The target is a Fur family transcriptional regulator from Bacteroidales, possibly a single domain of it.

Target sequence: MDMDAYLDILKQREIRPTAIRLLILKAMMRFERAFSLLDLENELDTVDKSTASRTINLFLDHHLIHCIDDGSGSLKYSVCGNDCNCSVSELHAHFYCLK

Starting nanobody, numbered sequentially along the chain: QVQLQESGGGLVQAGGSLRLSCAASGNNPRFAVEGWYRQAPGKERELVASITLGGVTNYADSVKGRFTISRDNAKNTVYLQMNSLKPEDTAVYYCAAISVSSFPFFRLEEKTADYWGQGTQVTVSS

Computed backbone of the complex, before any changes:
Amino acid sequence: MDMDAYLDILKQREIRPTAIRLLILKAMMRFERAFSLLDLENELDTVDKSTASRTINLFLDHHLIHCIDDGSGSLKYSVCGNDCNCSVSELHAHFYCLK
Amino acid sequence: QVQLQESGGGLVQAGGSLRLSCAASGNNPRFAVEGWYRQAPGKERELVASITLGGVTNYADSVKGRFTISRDNAKNTVYLQMNSLKPEDTAVYYCAAISVSSFPFFRLEEKTADYWGQGTQVTVSS
């Protein structure tokens, strides 16, 4: 298992690692594009909706993921990447990466 | 501390196959993204393929359907399977990687890559 890399990502964002948080992060990183809460629930078979939702909020608060409005009517999320500057100031100005 | 070493290059006839390997060494290397660049004589380096920690792959249009990138985490090794080789694939192939400490970088961009291998020559004869 390559969980050591996911551990480092959580620690870098000052998120205390737990087994559930690692599982959720690993699932999030399998998406090529933005994902919804439903997408995440479908990827995970043992994590209930409230746990997934709380973890999304925790990861948002610690700038590990960001919220995207793609016009679909569902809230979407993406793990922060090279295509956007995910600093605190950039996150407050933008809910999605346009460039 | 972390080092990348390519192997598997060589001379092959057009239509043939090669498998490149990029072995990472050093104290517990952990990468957010790994991949391959190539540079033909007189040309700029170009991204060939990349693979993220989550397993998401990306390919240059010129190699799609012919090349496959994969990773063996137990061996800290990334592979590039190159099939249906053409003379225009002739180049020095470089392994590159971005550390998880450089997170949040998910694209293997030349300017942001933390580690580079020394390169391996691939020559495809007609």

All structures and binding outcomes here are computed predictions, not measurements.

## Mutant 1: Leu53Phe and Val100Asn

The starting nanobody is the first template. Its Leu53, in CDR2, packs against target Ala5, Tyr6 and Met29 and makes a backbone hydrogen bond with Tyr6. Its Val100, in CDR3, rests on target Asp8.

With these edits, predicted binding suffers. No reliable pose emerges, so there are no new contacts to read. The ring may be too bulky, or the amide a poor substitute for nonpolar packing, but the two effects cannot be separated.

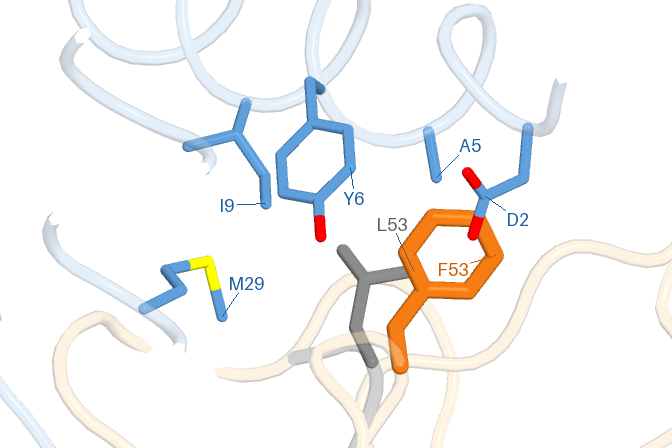
Leu53Phe, laid onto the template's pose, near target Ala5, Tyr6 and Met29, with the old side chain gray, the new one orange and target residues blue. Here and below, any dashes link polar atoms that lie close in one sampled model; only those that persist from model to model count as bonds in the text.

## Mutant 2: Val100Trp

This edit changes only binder Val100, which touches Asp8 on a target helix.

Following Val100Trp, the modelled complex is less stable, and the binder's placement is uncertain. An indole is probably too large to sit this close to the helix. The template stays.

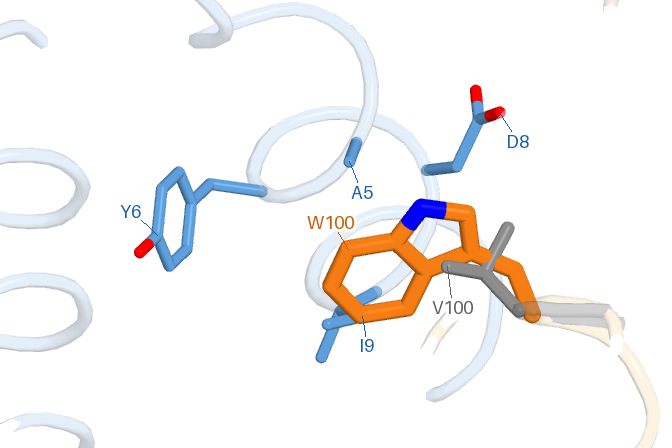
Val100Trp, laid onto the template's pose, beside target Ala5, Tyr6, Asp8 and Ile9.

## Mutant 3: Ala32Ile

Binder Ala32, in CDR1, has no steady contact with the target.

The predicted effect of Ala32Ile, judged against the template, is a large improvement. Ile32 only grazes target Ile9 and Met29, but CDR3 gains packing: Val100 on target Ala5, Phe105 on Leu98 and Phe106 on Asn82. The salt bridge from binder Arg107 to target Asp83 is lost. Such light direct contact hardly explains the gain, so the isoleucine may be filling a nonpolar gap and supporting the neighboring loop. This mutant becomes the template.

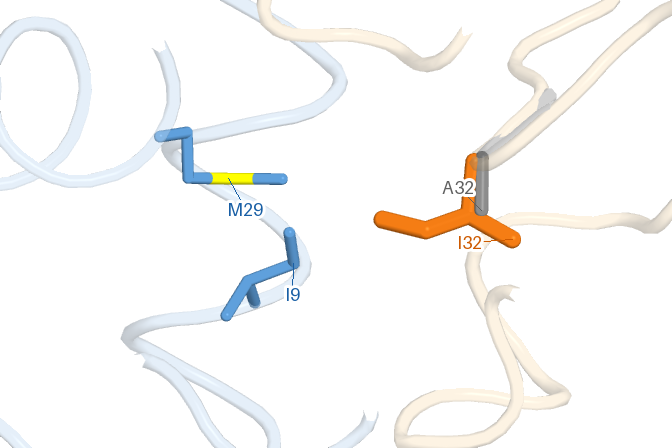
Ala32Ile with target Ile9 and Met29.

## Mutant 4: Leu53Arg and Val100Thr

Binder Leu53 lies against target Ala5, Tyr6 and Met29, while Val100 now touches target Ala5, Asp8 and Ile9.

With these edits in place, binding is predicted to be far weaker than for the template. No dependable pose is found. Both edits bring polar groups to largely nonpolar surfaces, which could cost hydration without offering good partners. Either may be responsible.

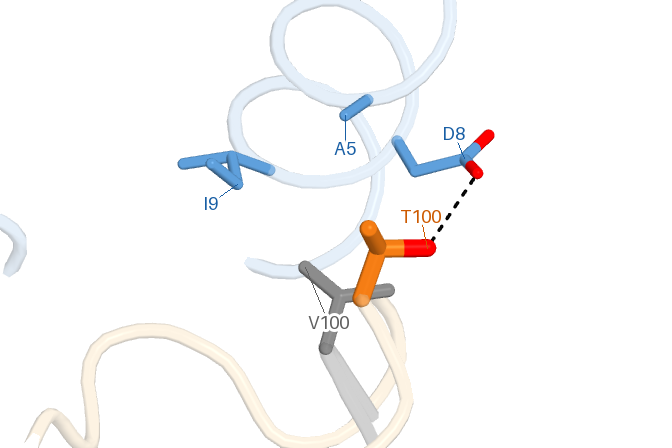
Val100Thr beside target Ala5, Asp8 and Ile9.

## Mutant 5: Arg30Lys and Val56Gly

Binder Arg30, in CDR1, lies along target Asp4, Ala5 and Asp8 and forms a salt bridge with Asp8. Val56, in CDR2, leans on target Glu32.

Relative to the template, the pair makes the predicted interaction much weaker, and the binder finds no settled position. Lysine keeps the charge but lacks arginine's broad, flat hydrogen-bonding group. Glycine removes a contact and may loosen CDR2, so the loss cannot be assigned to one edit.

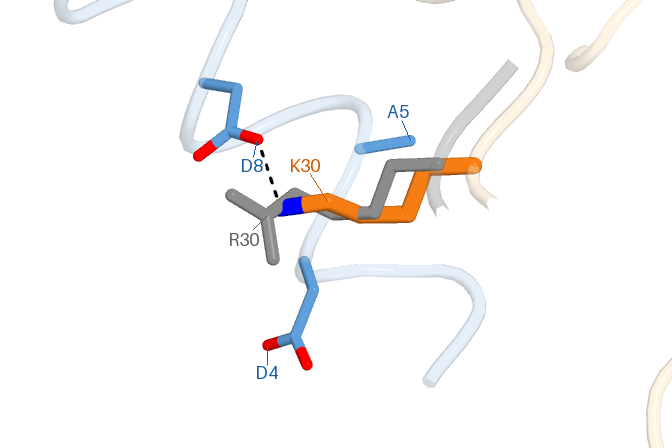
Arg30Lys near target Asp4, Ala5 and Asp8.

## Mutant 6: Phe103Leu and Pro104Lys

In CDR3, Phe103 nestles among target Ile9, Gln12, Arg13, Leu64 and Val79. Pro104 packs against target Cys80 and Leu98.

The way I see the prediction, these edits are a large loss for binding. The pose shifts: Leu103 touches only target Gln12 and Asn82, and Lys104 brushes Gly81 and Asn82. Binder Val56 picks up target Arg30, but Val100 leaves Ala5 and Phe106 leaves Gly81. The aromatic ring and rigid proline probably seat this loop together.

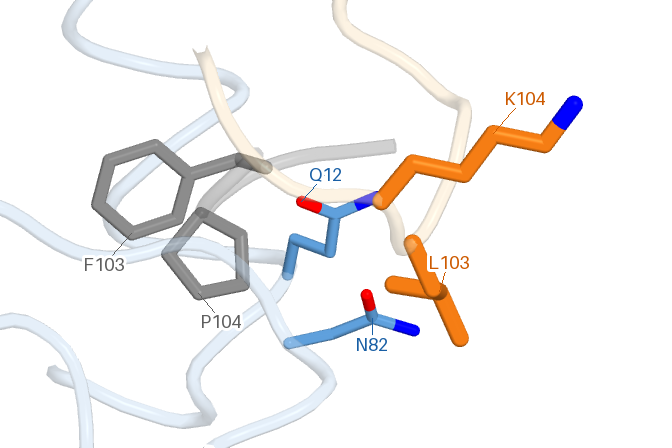
Phe103Leu and Pro104Lys near target Gln12 and Asn82, with the old binder laid onto the new pose.

## Mutant 7: Thr52Arg and Val100Pro

Binder Thr52, in CDR2, makes no lasting target contact. Val100 sits on target Ala5, Asp8 and Ile9.

With this pair, predicted binding improves. Arg52 packs on target Met29 and hydrogen-bonds to Asn82 and to the backbone of Met29 and Phe31. Pro100 keeps Ala5 and Asp8. Binder Asn28 gains a hydrogen bond to target Asp4 and Ile32 settles onto Ile9, while the backbone bonds from Leu53 to Tyr6 and Ser101 to Gln12 disappear.

Arginine suits the exposed carbonyls expected where a helix gives way to a loop, and proline may stiffen CDR3, though neither edit is isolated here. Both enter the template.

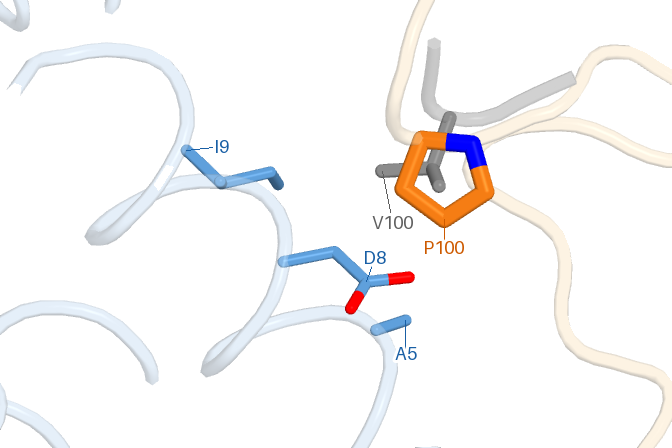
Val100Pro beside target Ala5, Asp8 and Ile9.

## Mutant 8: Arg52Trp and Val56Leu

Binder Arg52 bonds to target Asn82 and the backbone of Met29 and Phe31. Val56 touches target Glu32.

Following these edits, the complex is predicted to be far less stable. No pose can be trusted. Tryptophan is unlikely to reproduce arginine's spread of hydrogen bonds, and the larger leucine might add crowding.

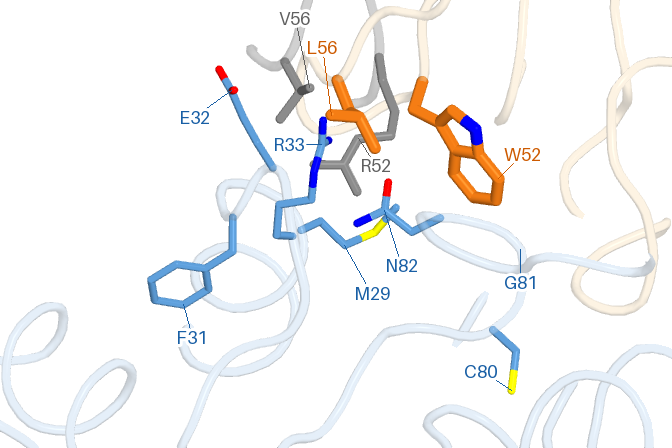
Arg52Trp and Val56Leu near target Met29, Phe31, Glu32 and Asn82.

## Mutant 9: Phe105Ser

Binder Phe105, in CDR3, packs against target Leu98.

Judged against the template, the effect of Phe105Ser is a reduction in computed binding. Ser105 only skims target Gly81, Asn82 and Asp83. Binder Phe106 gains contact with target Met29 and Val79, but Asn28 and Arg52 lose their hydrogen bonds to Asp4 and Asn82, and binder Arg30 stops packing on Asp8. A small polar residue here may let the loop rearrange, disturbing distant contacts.

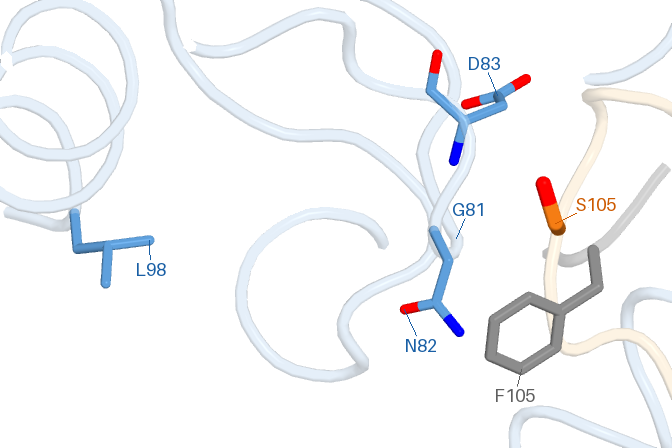
Phe105Ser with target Gly81, Asn82, Asp83 and Leu98.

## Mutant 10: Arg52Met

This edit replaces only binder Arg52, which packs on target Met29 and hydrogen-bonds to Asn82 and the backbone of Met29 and Phe31.

With Arg52Met in place, predicted binding is much weaker than for the template. Met52 makes only glancing contact with target Met29 and Asn82, and binder Phe105 loses Leu98. Methionine is long and flexible but has no charge or side-chain donors, which suggests that arginine's value lies in its guanidinium group.

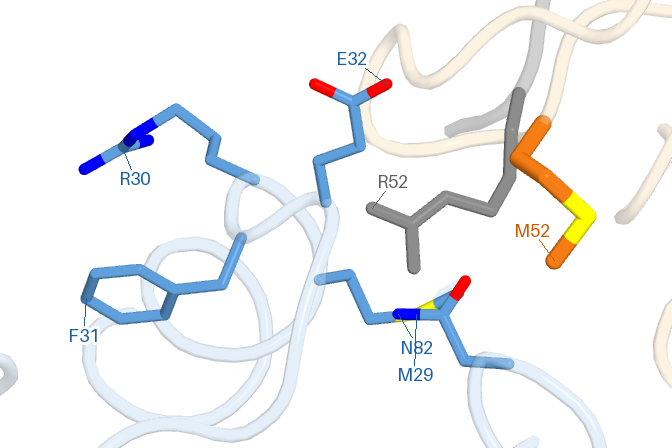
Arg52Met near target Met29, Phe31, Glu32 and Asn82.

## Mutant 11: Arg52Tyr and Phe106Val

Binder Arg52 holds the target backbone at Met29 and Phe31, while Phe106, in CDR3, covers target Cys80, Gly81 and Asn82.

Relative to the template, these edits make the modelled interaction far weaker, with no convincing pose. A tyrosine hydroxyl is probably a poor replacement for guanidinium. Since replacing Arg52 alone already costs heavily, this says little about Val106.

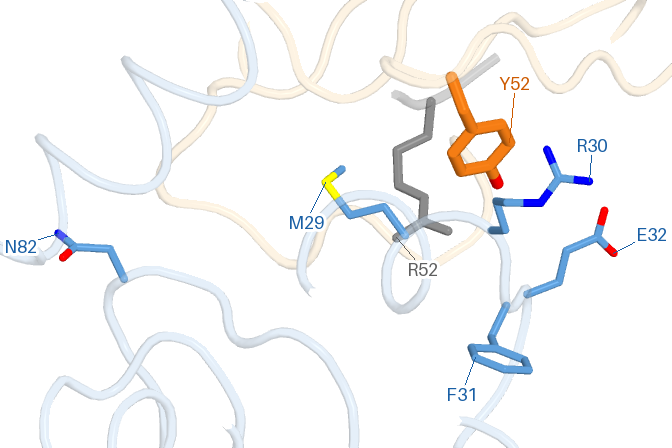
Arg52Tyr near target Met29, Phe31, Glu32 and Asn82.

## Mutant 12: Arg30Asn and Phe103Met

Binder Arg30 packs along target Asp4, Ala5 and Asp8, pairing with Asp8's charge. Phe103 contacts target Ile9, Arg13, Leu64, Val79 and Cys80 and makes a backbone hydrogen bond with Gln12.

As I read the prediction, this pair is a major loss for binding. Asn30 retains only Ala5, and Met103 only Ile9. Binder Phe106 gains target Val79, but Asn28 loses its bond to Asp4, and Arg52 loses its Met29 packing and Asn82 bond. Removing the salt bridge and emptying the ring's site probably both contribute.

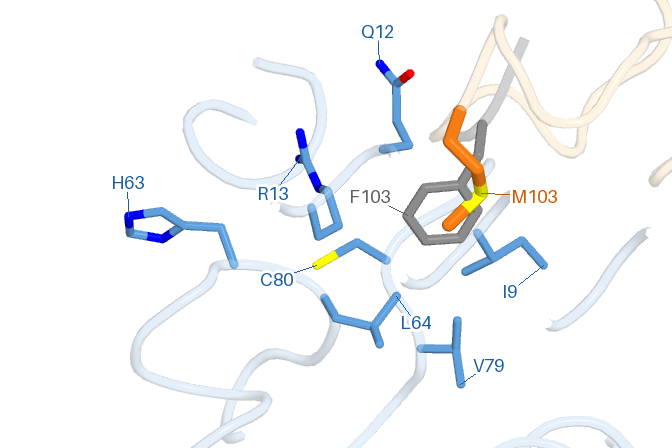
Phe103Met among target Ile9, Gln12, Arg13, Leu64, Val79 and Cys80.

## Mutant 13: Val33Ala and Phe106Thr

Binder Val33, in CDR1, has no steady target contact. Phe106 lies on the target loop at Cys80, Gly81 and Asn82.

With these edits, computed binding improves. Ala33 also stays off the target. Thr106 packs on Gly81 and hydrogen-bonds to the backbone of Gly81 and Asn82, as well as to the Asn82 side chain. Binder Arg52 adds a bond to the backbone of target Glu32, and Pro104 reaches Cys97.

A hydroxyl can engage this loop's polar groups in a way a phenyl ring cannot, although Ala33 may help indirectly. Both edits join the template.

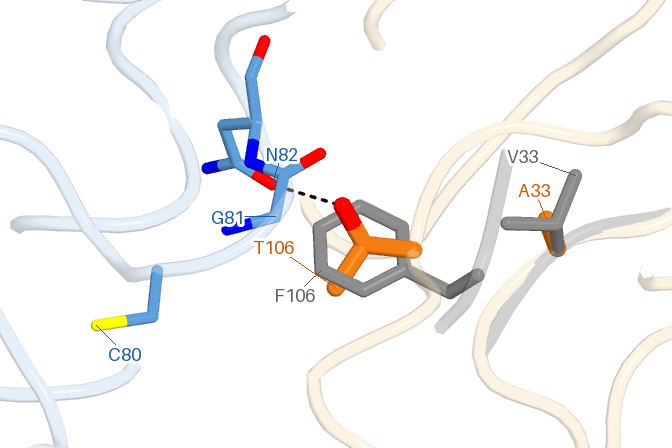
Phe106Thr and Val33Ala, with target Cys80, Gly81 and Asn82.

## Mutant 14: Glu34Met and Phe105Val

Binder Glu34, in CDR1, has no regular target contact, and Phe105 now only grazes target Leu98.

Following these edits, the predicted complex is about equally stable. Neither new residue touches the target steadily. The ring at 105 seems dispensable in this setting, and valine may preserve a loop shape that serine did not, though the template and accompanying edit differ. Neither edit is kept.

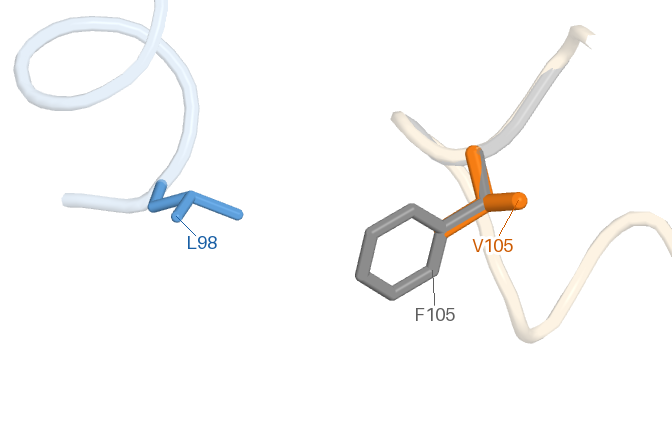
Phe105Val with target Leu98.

## Mutant 15: Arg52Asn and Pro100Ile

Binder Arg52 packs on target Met29 and bonds to the backbone of Met29, Phe31 and Glu32. Pro100 rests on target Ala5 and Asp8.

The effect on predicted binding, against the template, is a large reduction. Asn52 hardly reaches Met29. Ile100 keeps proline's contacts and adds Ile9 and a backbone bond with Gln12. Binder Leu53 and Thr106 gain backbone bonds with target Tyr6 and Asn82, and Phe105 meets Asn82. However, binder Asn28 loses its bond to Asp4, and Arg30 and Ile32 lose packing on Asp8 and Ile9. Asparagine is probably too short to replace arginine, while isoleucine's share remains unknown.

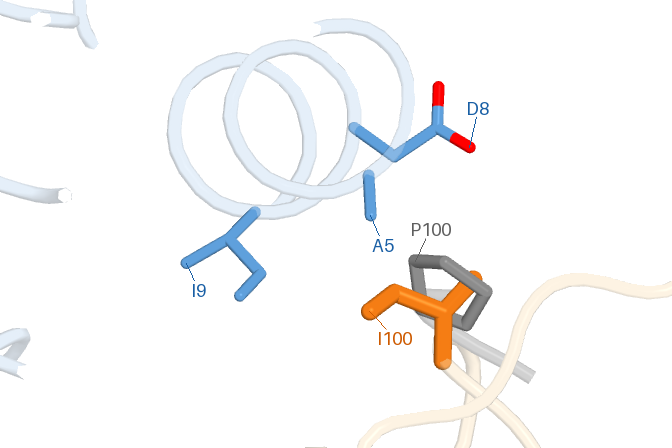
Pro100Ile beside target Ala5, Asp8 and Ile9.

## Mutant 16: Leu53Ile

Binder Leu53 packs against target Asp2, Ala5, Tyr6 and Met29.

With Leu53Ile in place, binding is expected to be weaker than for the template. Ile53 keeps all but Asp2, and binder Arg30 slips off target Ala5. The side chains are isomers, so shape probably matters: branching nearer the backbone seems to fit less well.

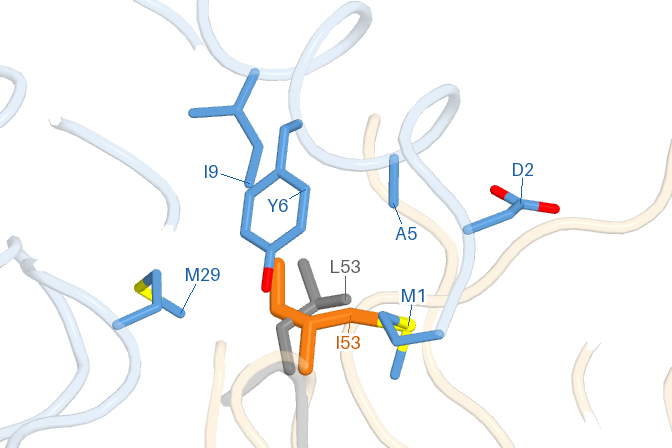
Leu53Ile near target Asp2, Ala5, Tyr6 and Met29.

## The final design and what the target wants

Mutant 13 is the best overall, carrying Ala32Ile, Val33Ala, Thr52Arg, Val100Pro and Phe106Thr. Its interface is modelled with confidence, and its predicted binding is far better than the starting nanobody's.

Final sequence: QVQLQESGGGLVQAGGSLRLSCAASGNNPRFIAEGWYRQAPGKERELVASIRLGGVTNYADSVKGRFTISRDNAKNTVYLQMNSLKPEDTAVYYCAAISPSSFPFTRLEEKTADYWGQGTQVTVSS

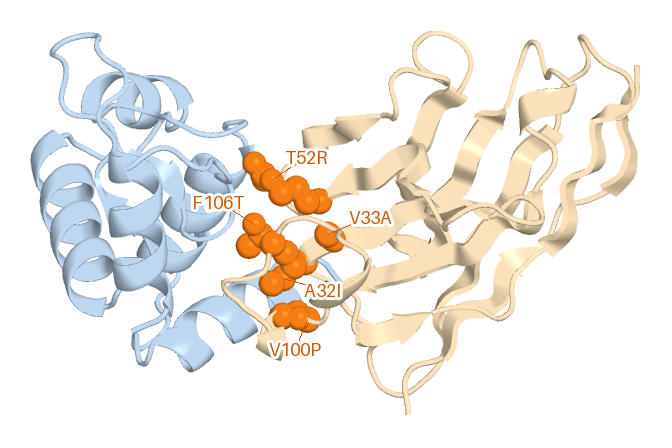
The final complex, with the target pale blue, the binder pale orange and side chains that differ from the start as orange spheres.

Along the target's N-terminal helix, the predictions favor close nonpolar packing: isoleucine at binder position 32 against target Ile9, leucine at 53 against Ala5, Tyr6 and Met29, and a compact residue such as proline at 100. They also favor keeping Phe103 among target Ile9, Leu64 and Val79, Pro104 against Cys80, Cys97 and Leu98, and binder Arg30 paired with target Asp8, although these were only replaced in pairs.

At the target's loops, they favor hydrogen-bond donors. Arginine at binder position 52 reaches the backbone of Met29, Phe31 and Glu32, and every mutant replacing it fares far worse. Threonine at 106 suits Gly81 and Asn82, though it was tested only alongside Ala33.

The clearest things to avoid, by these predictions, are losing Arg52, putting tryptophan's bulk at 100, swapping Leu53 even for isoleucine, and placing serine at 105.